Mutating a nanobody against a bacterial DM2 domain

The target is a DM2 domain-containing protein from a candidate division WOR-3 bacterium, and the sequence here may be just one domain of it. The site is mostly helical, with loops contributing at its borders.

Target: MPRGQALMNRTVKLTEAMQPVFGPGKTIKVRDINKKLWAYIKKHKLMSGEGPLMKRTIKLTPELQALMGKKVSVKVGEMMKLLWKYINANKLF

Starting nanobody: EVQLVESGGGLVQAGESLRLSCAASGSIANFWYAGWYRQPPGKQREGVAAILGSGEKNYAESVKGRFAISKANAKNTVYLQMNSLRPEDTAVYYCKVQLFADDYWGQGTQVTVSS

In silico complex, binder last:
């Protein structure tokens, strides 16, 4: 897992499976991961539920399932943990 | 690695306002989300307000129209403006920030609202 402020300029390698979400290219900067993922979620209207954020879920498109597992949806707090699990398992950072 | 310190709590009378601050020891500009939670006496911790990395804000129904969450990136601080306070808002208030896969919590600040 990345830690500290210097991390924001480091890069993550992009697999082809990541490109529909994070854009074309071979790498992405750590600072851009959160922004791109939130933009994807908003564009595809994937956030559902009402009330506090911790009780809301995000629907997984097939593109997100390729990164996060075959689930219909995940909690907001779980999503980034699943993404970094994928990144680490594939040695992309 | 990142430490969060809440401040701004205290004893106030019903109808008054308080502003809570959550100062981070490092950059939180690229958070996944940040939020405020509270634990009333004898009850479970509950979500109060959140701000997403997209800028979108979210509130518990009991505080809508009265509380406002905001963030000042230059100060690495998240705020909770609490207006029109009620005795039922009495709780320990905690700040939470999720950066990437990591969650960070503050130690809490007491808010007590007397009638």
């Amino acid at each position: 897992m990345p830690r500290g402020q210097a991390l924001m300029n480091r890069t993550v390698k992009l697999t082809e499976a990541m490109q529909p979400v994070f854009g074309p290219g071979k790498t992405i900067k750590v600072r851009d991961i959160n922004k791109k993922l939130w933009a994807y979620i908003k564009k595809h209207k994937l956030m559902s539920g009402e009330g506090p954020l911790m009780k809301r879920t995000i629907k997984l498109t097939p593109e997100l399932q390729a990164l996060m597992g075959k689930k219909v949806s995940v909690k907001v707090g779980e999503m980034m943990k699943l993404l970094w699990k994928y990144i680490n398992a594939n040695k992309l950072f | 690695e990142v430490q969060l310190v809440e401040s701004g709590g205290g004893l106030v009378q019903a109808g008054e306002s308080l502003r809570l601050s959550c100062a981070a020891s490092g950059s939180i500009a690229n958070f996944w989300y940040a939020g405020w939670y509270r634990q009333p006496p004898g009850k479970q911790r509950e979500g109060v307000a959140a701000i997403l990395g997209s800028g979108e804000k979210n509130y518990a129904e009991s505080v809508k129209g009265r509380f406002a969450i905001s963030k000042a990136n230059a100060k690495n601080t998240v705020y909770l403006q609490m207006n029109s306070l009620r005795p039922e808002d009495t709780a320990v208030y905690y700040c939470k920030v999720q950066l990437f896969a990591d969650d960070y919590w503050g130690q809490g600040t007491q808010v007590t609202v007397s009638s």

Residues are numbered sequentially along each chain, not by an antibody scheme. All structures and binding effects here are computed rather than measured, and may be mistaken. Each round makes one mutation in the running best, initially the starting nanobody.

1. The first mutation is asparagine 30 to aspartate, in CDR1. Asn30 rests against the target's Met8 and Arg31, and its backbone hydrogen-bonds to target Asn34. With aspartate introduced, the predicted verdict is essentially no change, so Asn30 stays. Asp30 keeps Met8 and the hydrogen bond but loses Arg31, despite their opposite charges. A bond made through the backbone probably tolerates such a similar side chain.

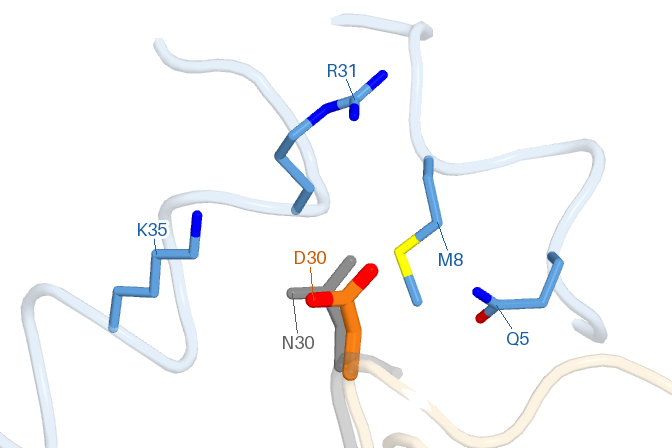
Asparagine 30 to aspartate near target Met8 and Arg31, with the old side chain gray, the new one orange and target residues blue. Dashes in these pictures mark polar contacts in a single prediction; the description keeps to bonds found in a majority of the models.

2. Next comes lysine 96 to tryptophan, at the base of CDR3, where the lysine has no consistent contact with the target. What this does to predicted binding is weaken it sharply. The variant has no reliable pose. Lost contacts cannot explain the result, though the bulky ring may disturb the loop.

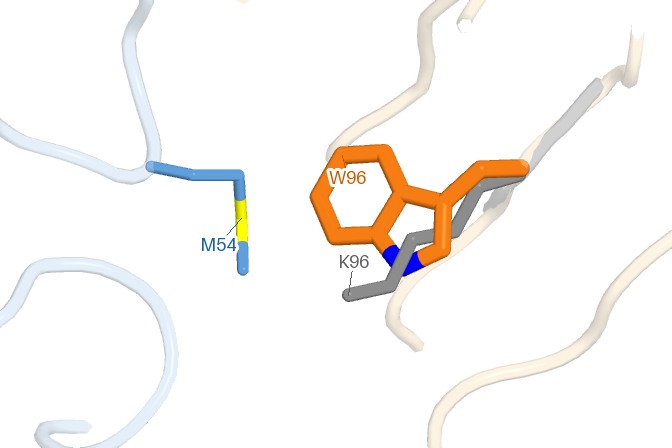
Lysine 96 to tryptophan near target Met54, with the variant overlaid on the earlier pose.

3. Tryptophan 32 to methionine changes a CDR1 residue nestled among the target's Asn34, Leu37, Trp38, Ile41, Met79 and Met80. Trp32 also hydrogen-bonds to the backbone of target Val76, and through its own backbone to Trp38. The mutation probably impairs binding severely, and the model cannot place the variant with confidence. Methionine is hydrophobic too, but likely too slender for this pocket, and its side chain cannot donate a hydrogen bond.

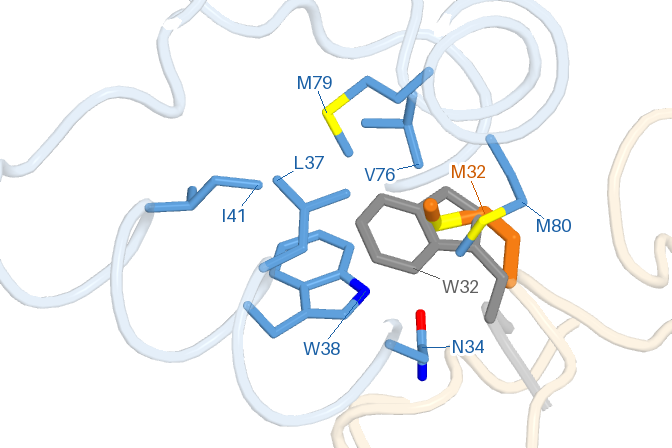
Tryptophan 32 to methionine among target Leu37, Trp38, Ile41, Val76 and Met80.

4. Glycine 53 to serine adds a small polar side chain in CDR2, where the glycine only grazes the target's Trp38. The predicted effect on binding is detrimental, with no dependable pose. Glycine allows backbone shapes that other residues find costly, and this loop may need one.

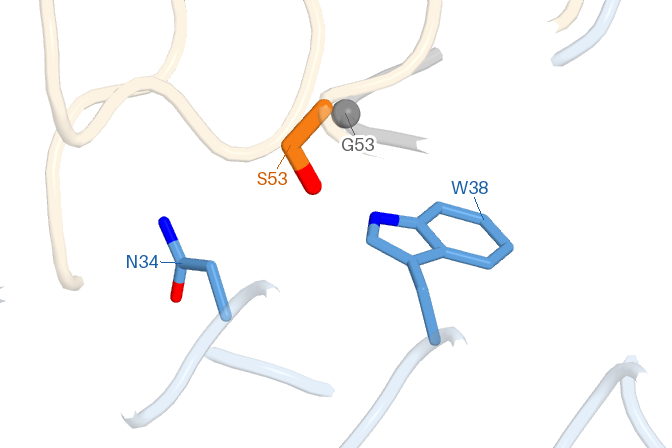
Glycine 53 to serine beside target Asn34 and Trp38.

5. In CDR3, phenylalanine 100 to aspartate replaces a ring that touches the target's Pro2, Met8, Val30, Asn34 and Trp84. This variant is expected to engage the target less strongly than the running best. Its placement is uncertain, but a short, charged side chain is presumably a poor match for this largely nonpolar patch.

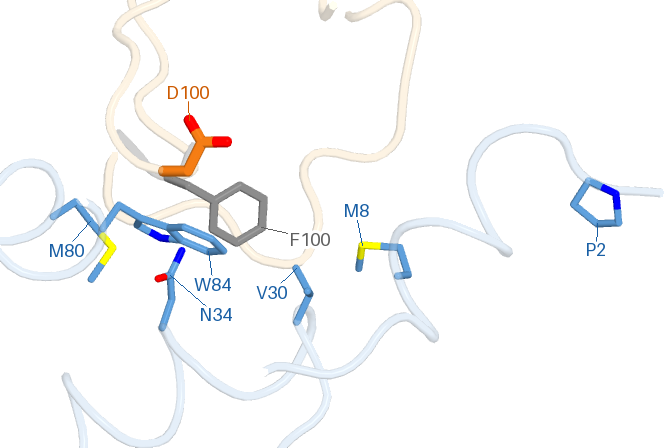
Phenylalanine 100 to aspartate among target Pro2, Met8, Val30 and Trp84.

6. Serine 54 to arginine alters a CDR2 residue lying against the target's Trp38. Under this mutation, predicted affinity moves downward, and no convincing pose emerges. Arginine may be too long here, or its positive charge may be unwelcome near the target's Lys35 and Lys42.

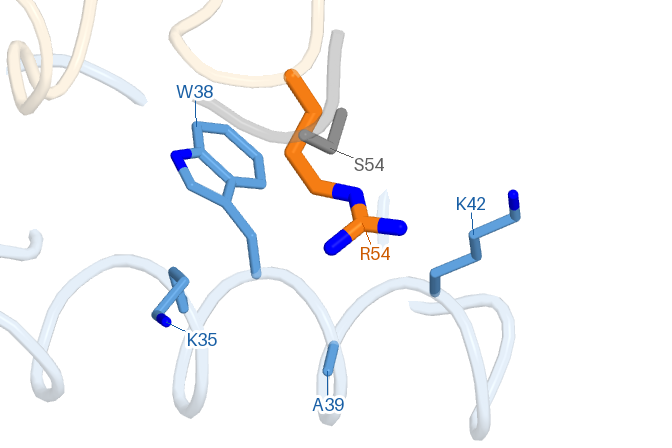
Serine 54 to arginine near target Lys35, Trp38 and Lys42.

7. Back in CDR1, serine 27 to leucine enlarges a residue that just brushes the target's Gln5. With leucine in place, the computed verdict is about the same binding, so the running best stands. Leu27 reaches target Gly4 and Met8, and the nanobody's Leu52 picks up Met47, while its Asn30 loses Arg31. Extra contact at this edge apparently counts for little.

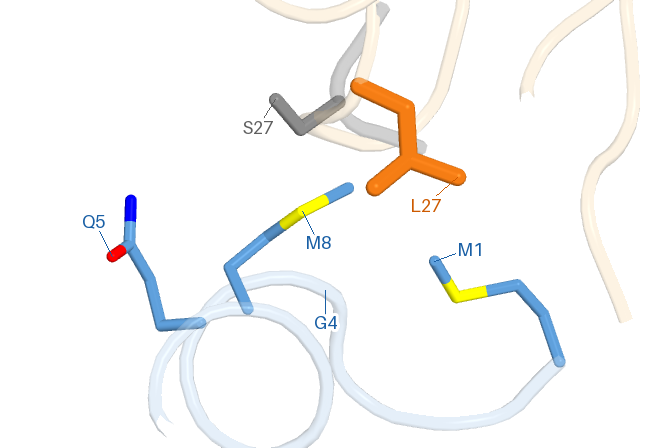
Serine 27 to leucine near target Gly4, Gln5 and Met8.

8. Glutamine 98 to tryptophan changes a CDR3 residue that sits against the target's Gly77 and hydrogen-bonds to its backbone. The mutation weakens modelled binding greatly and leaves the pose unresolved. A flexible amide can approach a helix backbone closely, where a broad, rigid ring probably cannot fit.

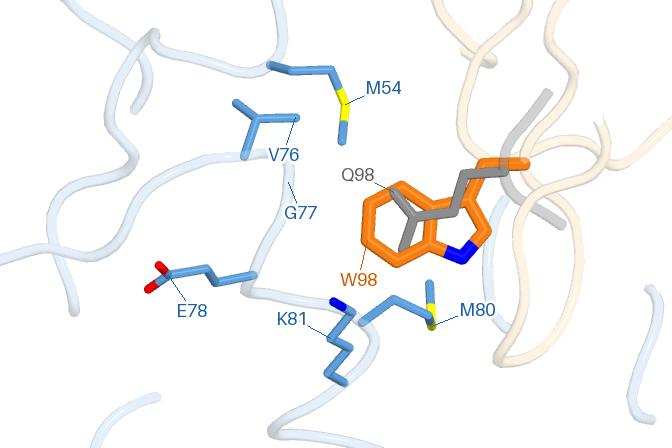
Glutamine 98 to tryptophan near target Val76, Gly77 and Met80.

9. Tryptophan 32 to leucine returns to the pocket lined by the target's Leu37, Trp38, Ile41, Met79 and Met80. Leucine is predicted to impair binding heavily, and the pose cannot be trusted. Together with methionine, this suggests that hydrophobicity is not enough. The ring's size, its hydrogen bond to target Val76, or both seem to matter.

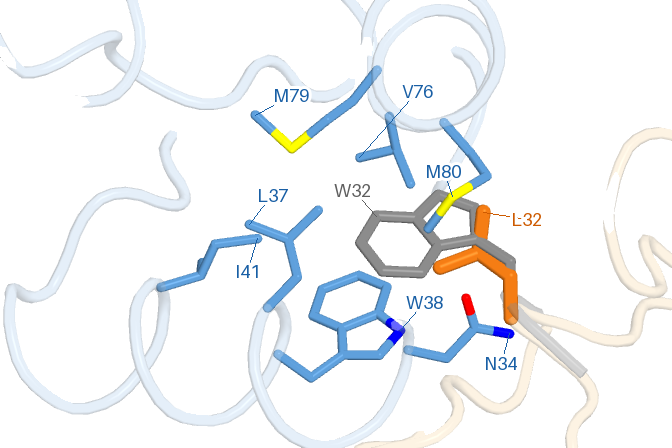
Tryptophan 32 to leucine among target Leu37, Trp38, Val76 and Met80, with the variant overlaid on the earlier pose.

10. Leucine 52 to tryptophan enlarges a CDR2 side chain that meets the target's Trp38 and Leu53. The computed effect on binding is strongly detrimental, with no credible placement of the nanobody. Leucine may already fill the available space.

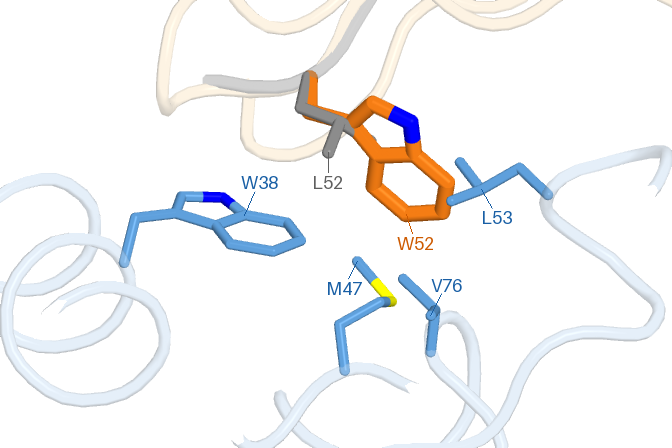
Leucine 52 to tryptophan near target Trp38, Met47 and Leu53, with the variant overlaid on the earlier pose.

11. Also in CDR2 is asparagine 58 to leucine. Asn58 touches the target's Pro52 and Leu53 and hydrogen-bonds to the Leu53 backbone. The variant is predicted to engage the target far more strongly, and it becomes the running best. Leu58 gives up the hydrogen bond and Pro52, and lies against target Leu53 and Arg56, while the nanobody's Leu52 loses touch with Leu53. Nonpolar packing against a leucine, and perhaps arginine's carbon chain, likely outweighs a hydrogen bond that water could also supply.

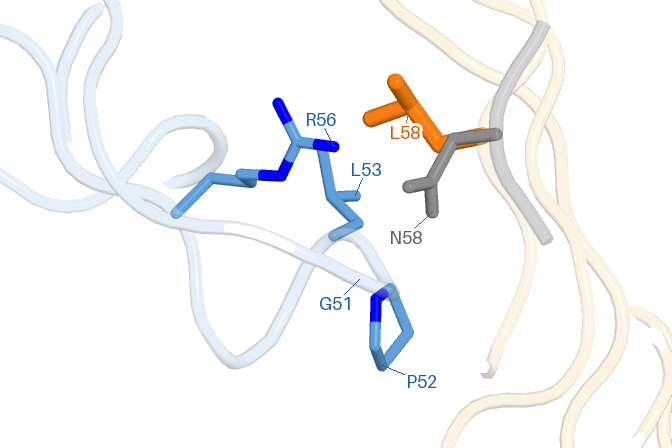
Asparagine 58 to leucine near target Pro52, Leu53 and Arg56.

12. With Leu58 carried forward, tyrosine 33 to methionine changes a CDR1 residue that leans on the target's Leu53. Under this mutation, expected affinity falls. Met33 still reaches Leu53, but the nanobody shifts on the target. The stiff tyrosine ring may brace the interface better than a flexible chain.

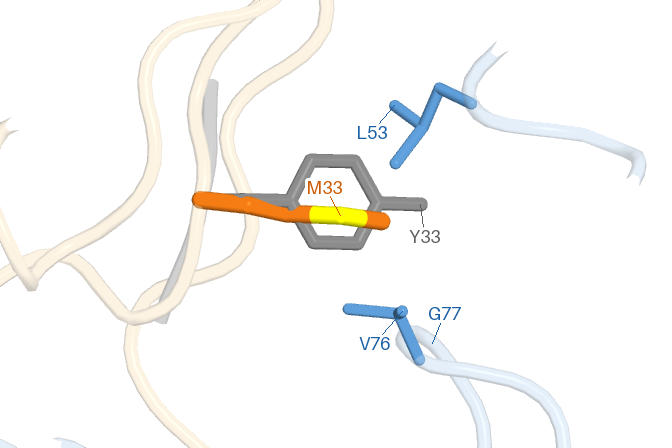
Tyrosine 33 to methionine near target Leu53, Val76 and Gly77.

13. Glycine 53 to aspartate puts a charge where the nanobody skims the target's Trp38. With aspartate introduced, the predicted verdict is major impairment, and the model settles on no clear pose. As with serine, simply having a side chain may strain or crowd the loop.

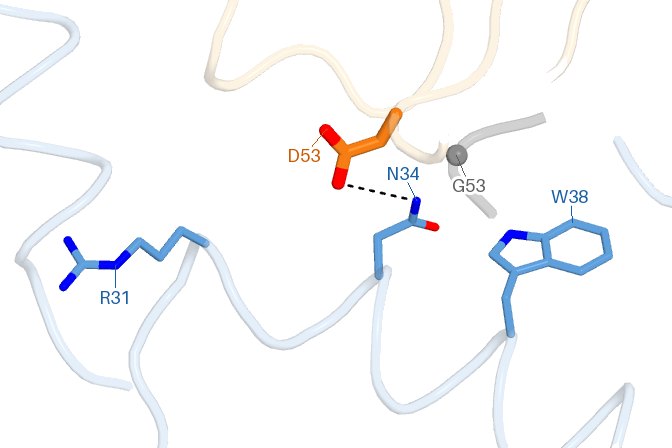
Glycine 53 to aspartate near target Arg31, Asn34 and Trp38.

14. Glycine 53 to threonine places a branched, uncharged residue at the same light contact with target Trp38. What it does to computed binding is weaken it. Thr53 touches target Asn34, and the nanobody's Leu52 and Leu58 gain Leu53 and Met47 respectively, but its Ser54 comes off Trp38. The loop seems to rearrange at a cost the new contacts do not repay.

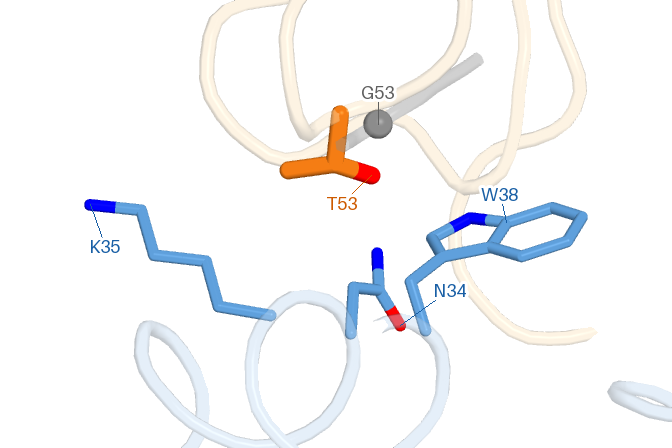
Glycine 53 to threonine near target Asn34, Lys35 and Trp38.

15. Glycine 53 to serine, beside target Trp38, now recurs with Leu58 present. It probably impairs binding, this time by a wide margin. Ser53 hydrogen-bonds to Trp38, but the pose moves. All three replacements fare worse than glycine, which points to a need for its compactness or backbone freedom.

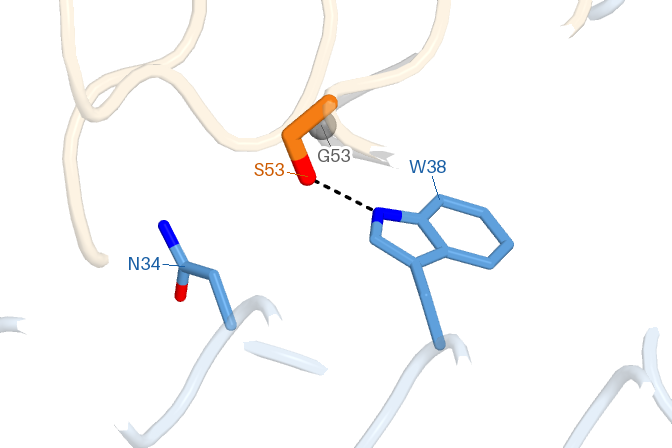
Glycine 53 to serine in the Leu58 design, beside target Asn34 and Trp38.

16. Alanine 101 to proline changes a CDR3 residue in contact with the target's Lys81 and Trp84. The modelled effect on binding is very unfavorable. The nanobody repositions, putting Pro101 against target Trp38 and Leu53. Its Phe100 gains Met80, but Asn30 loses Met8, Ala60 loses Pro52, and Gln98 loses its hydrogen bond to Gly77. Proline's constrained backbone likely reshapes CDR3.

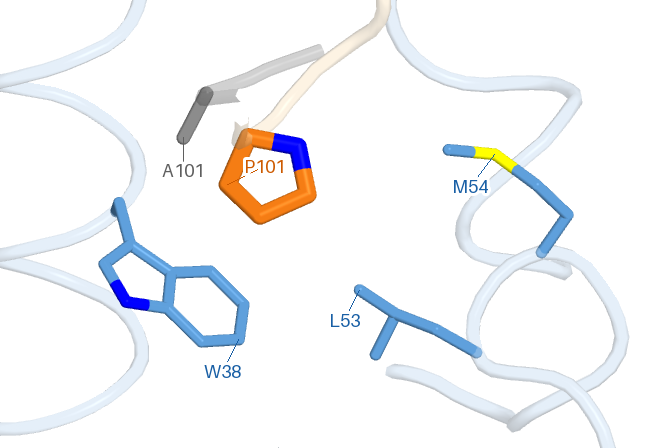
Alanine 101 to proline near target Trp38, Leu53 and Met54, with the old binder overlaid on the new pose.

17. Leucine 99 to asparagine alters a CDR3 residue with no persistent target contact in the running best. The variant is expected to engage the target more strongly, and the mutation is kept. Asn99 only brushes target Met8, so contacts do not explain the gain. A polar residue may better suit the loop's shape or its exposure to water.

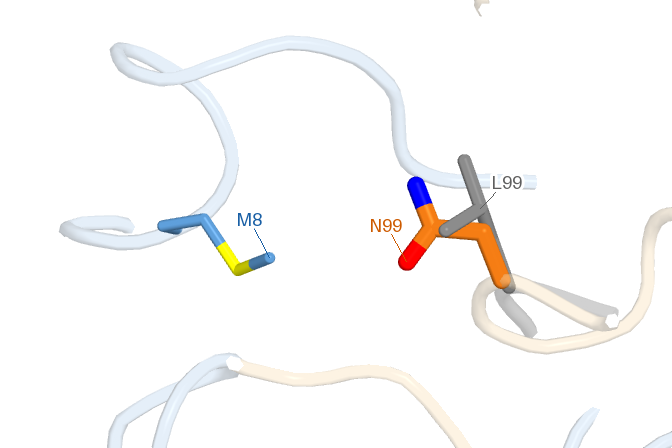
Leucine 99 to asparagine near target Met8.

The best design overall carries asparagine 58 to leucine and leucine 99 to asparagine. It is predicted to bind far better than the start, with moderate confidence in the modelled interface.

Final nanobody: EVQLVESGGGLVQAGESLRLSCAASGSIANFWYAGWYRQPPGKQREGVAAILGSGEKLYAESVKGRFAISKANAKNTVYLQMNSLRPEDTAVYYCKVQNFADDYWGQGTQVTVSS

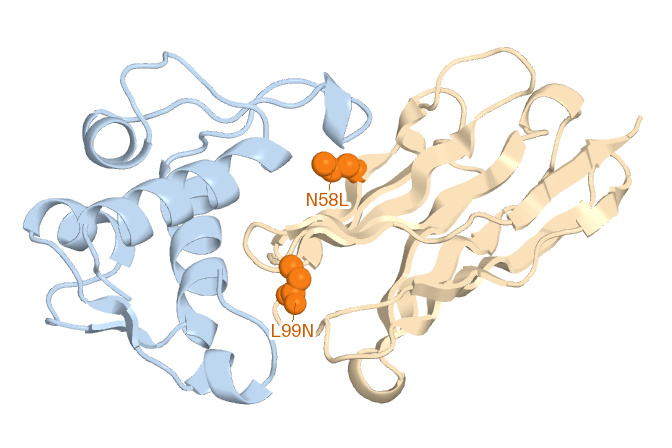
The final complex, with the target pale blue, the nanobody pale orange and the side chains that differ from the start as orange spheres.

So what does this target want? The predictions favor tryptophan at nanobody position 32, filling the pocket by the target's Leu37, Trp38, Ile41, Met79 and Met80, and phenylalanine at 100, over Pro2, Met8 and Val30. Target Leu53 is best served by the nanobody's Tyr33 and Leu58, and target Trp38 by the modestly sized Leu52 and Ser54. In CDR3, the predictions favor Gln98 for reaching the backbone of target Gly77, and asparagine over leucine at 99. The nanobody's Glu1 and Asp103 form salt bridges with target Arg3 and Lys81, though neither is tested.

The predictions argue against smaller hydrophobic residues at nanobody position 32, methionine at 33, tryptophan at 52, 96 or 98, arginine at 54, aspartate at 100 and proline at 101. They also favor leaving Gly53 alone, even when a replacement offers a new hydrogen bond.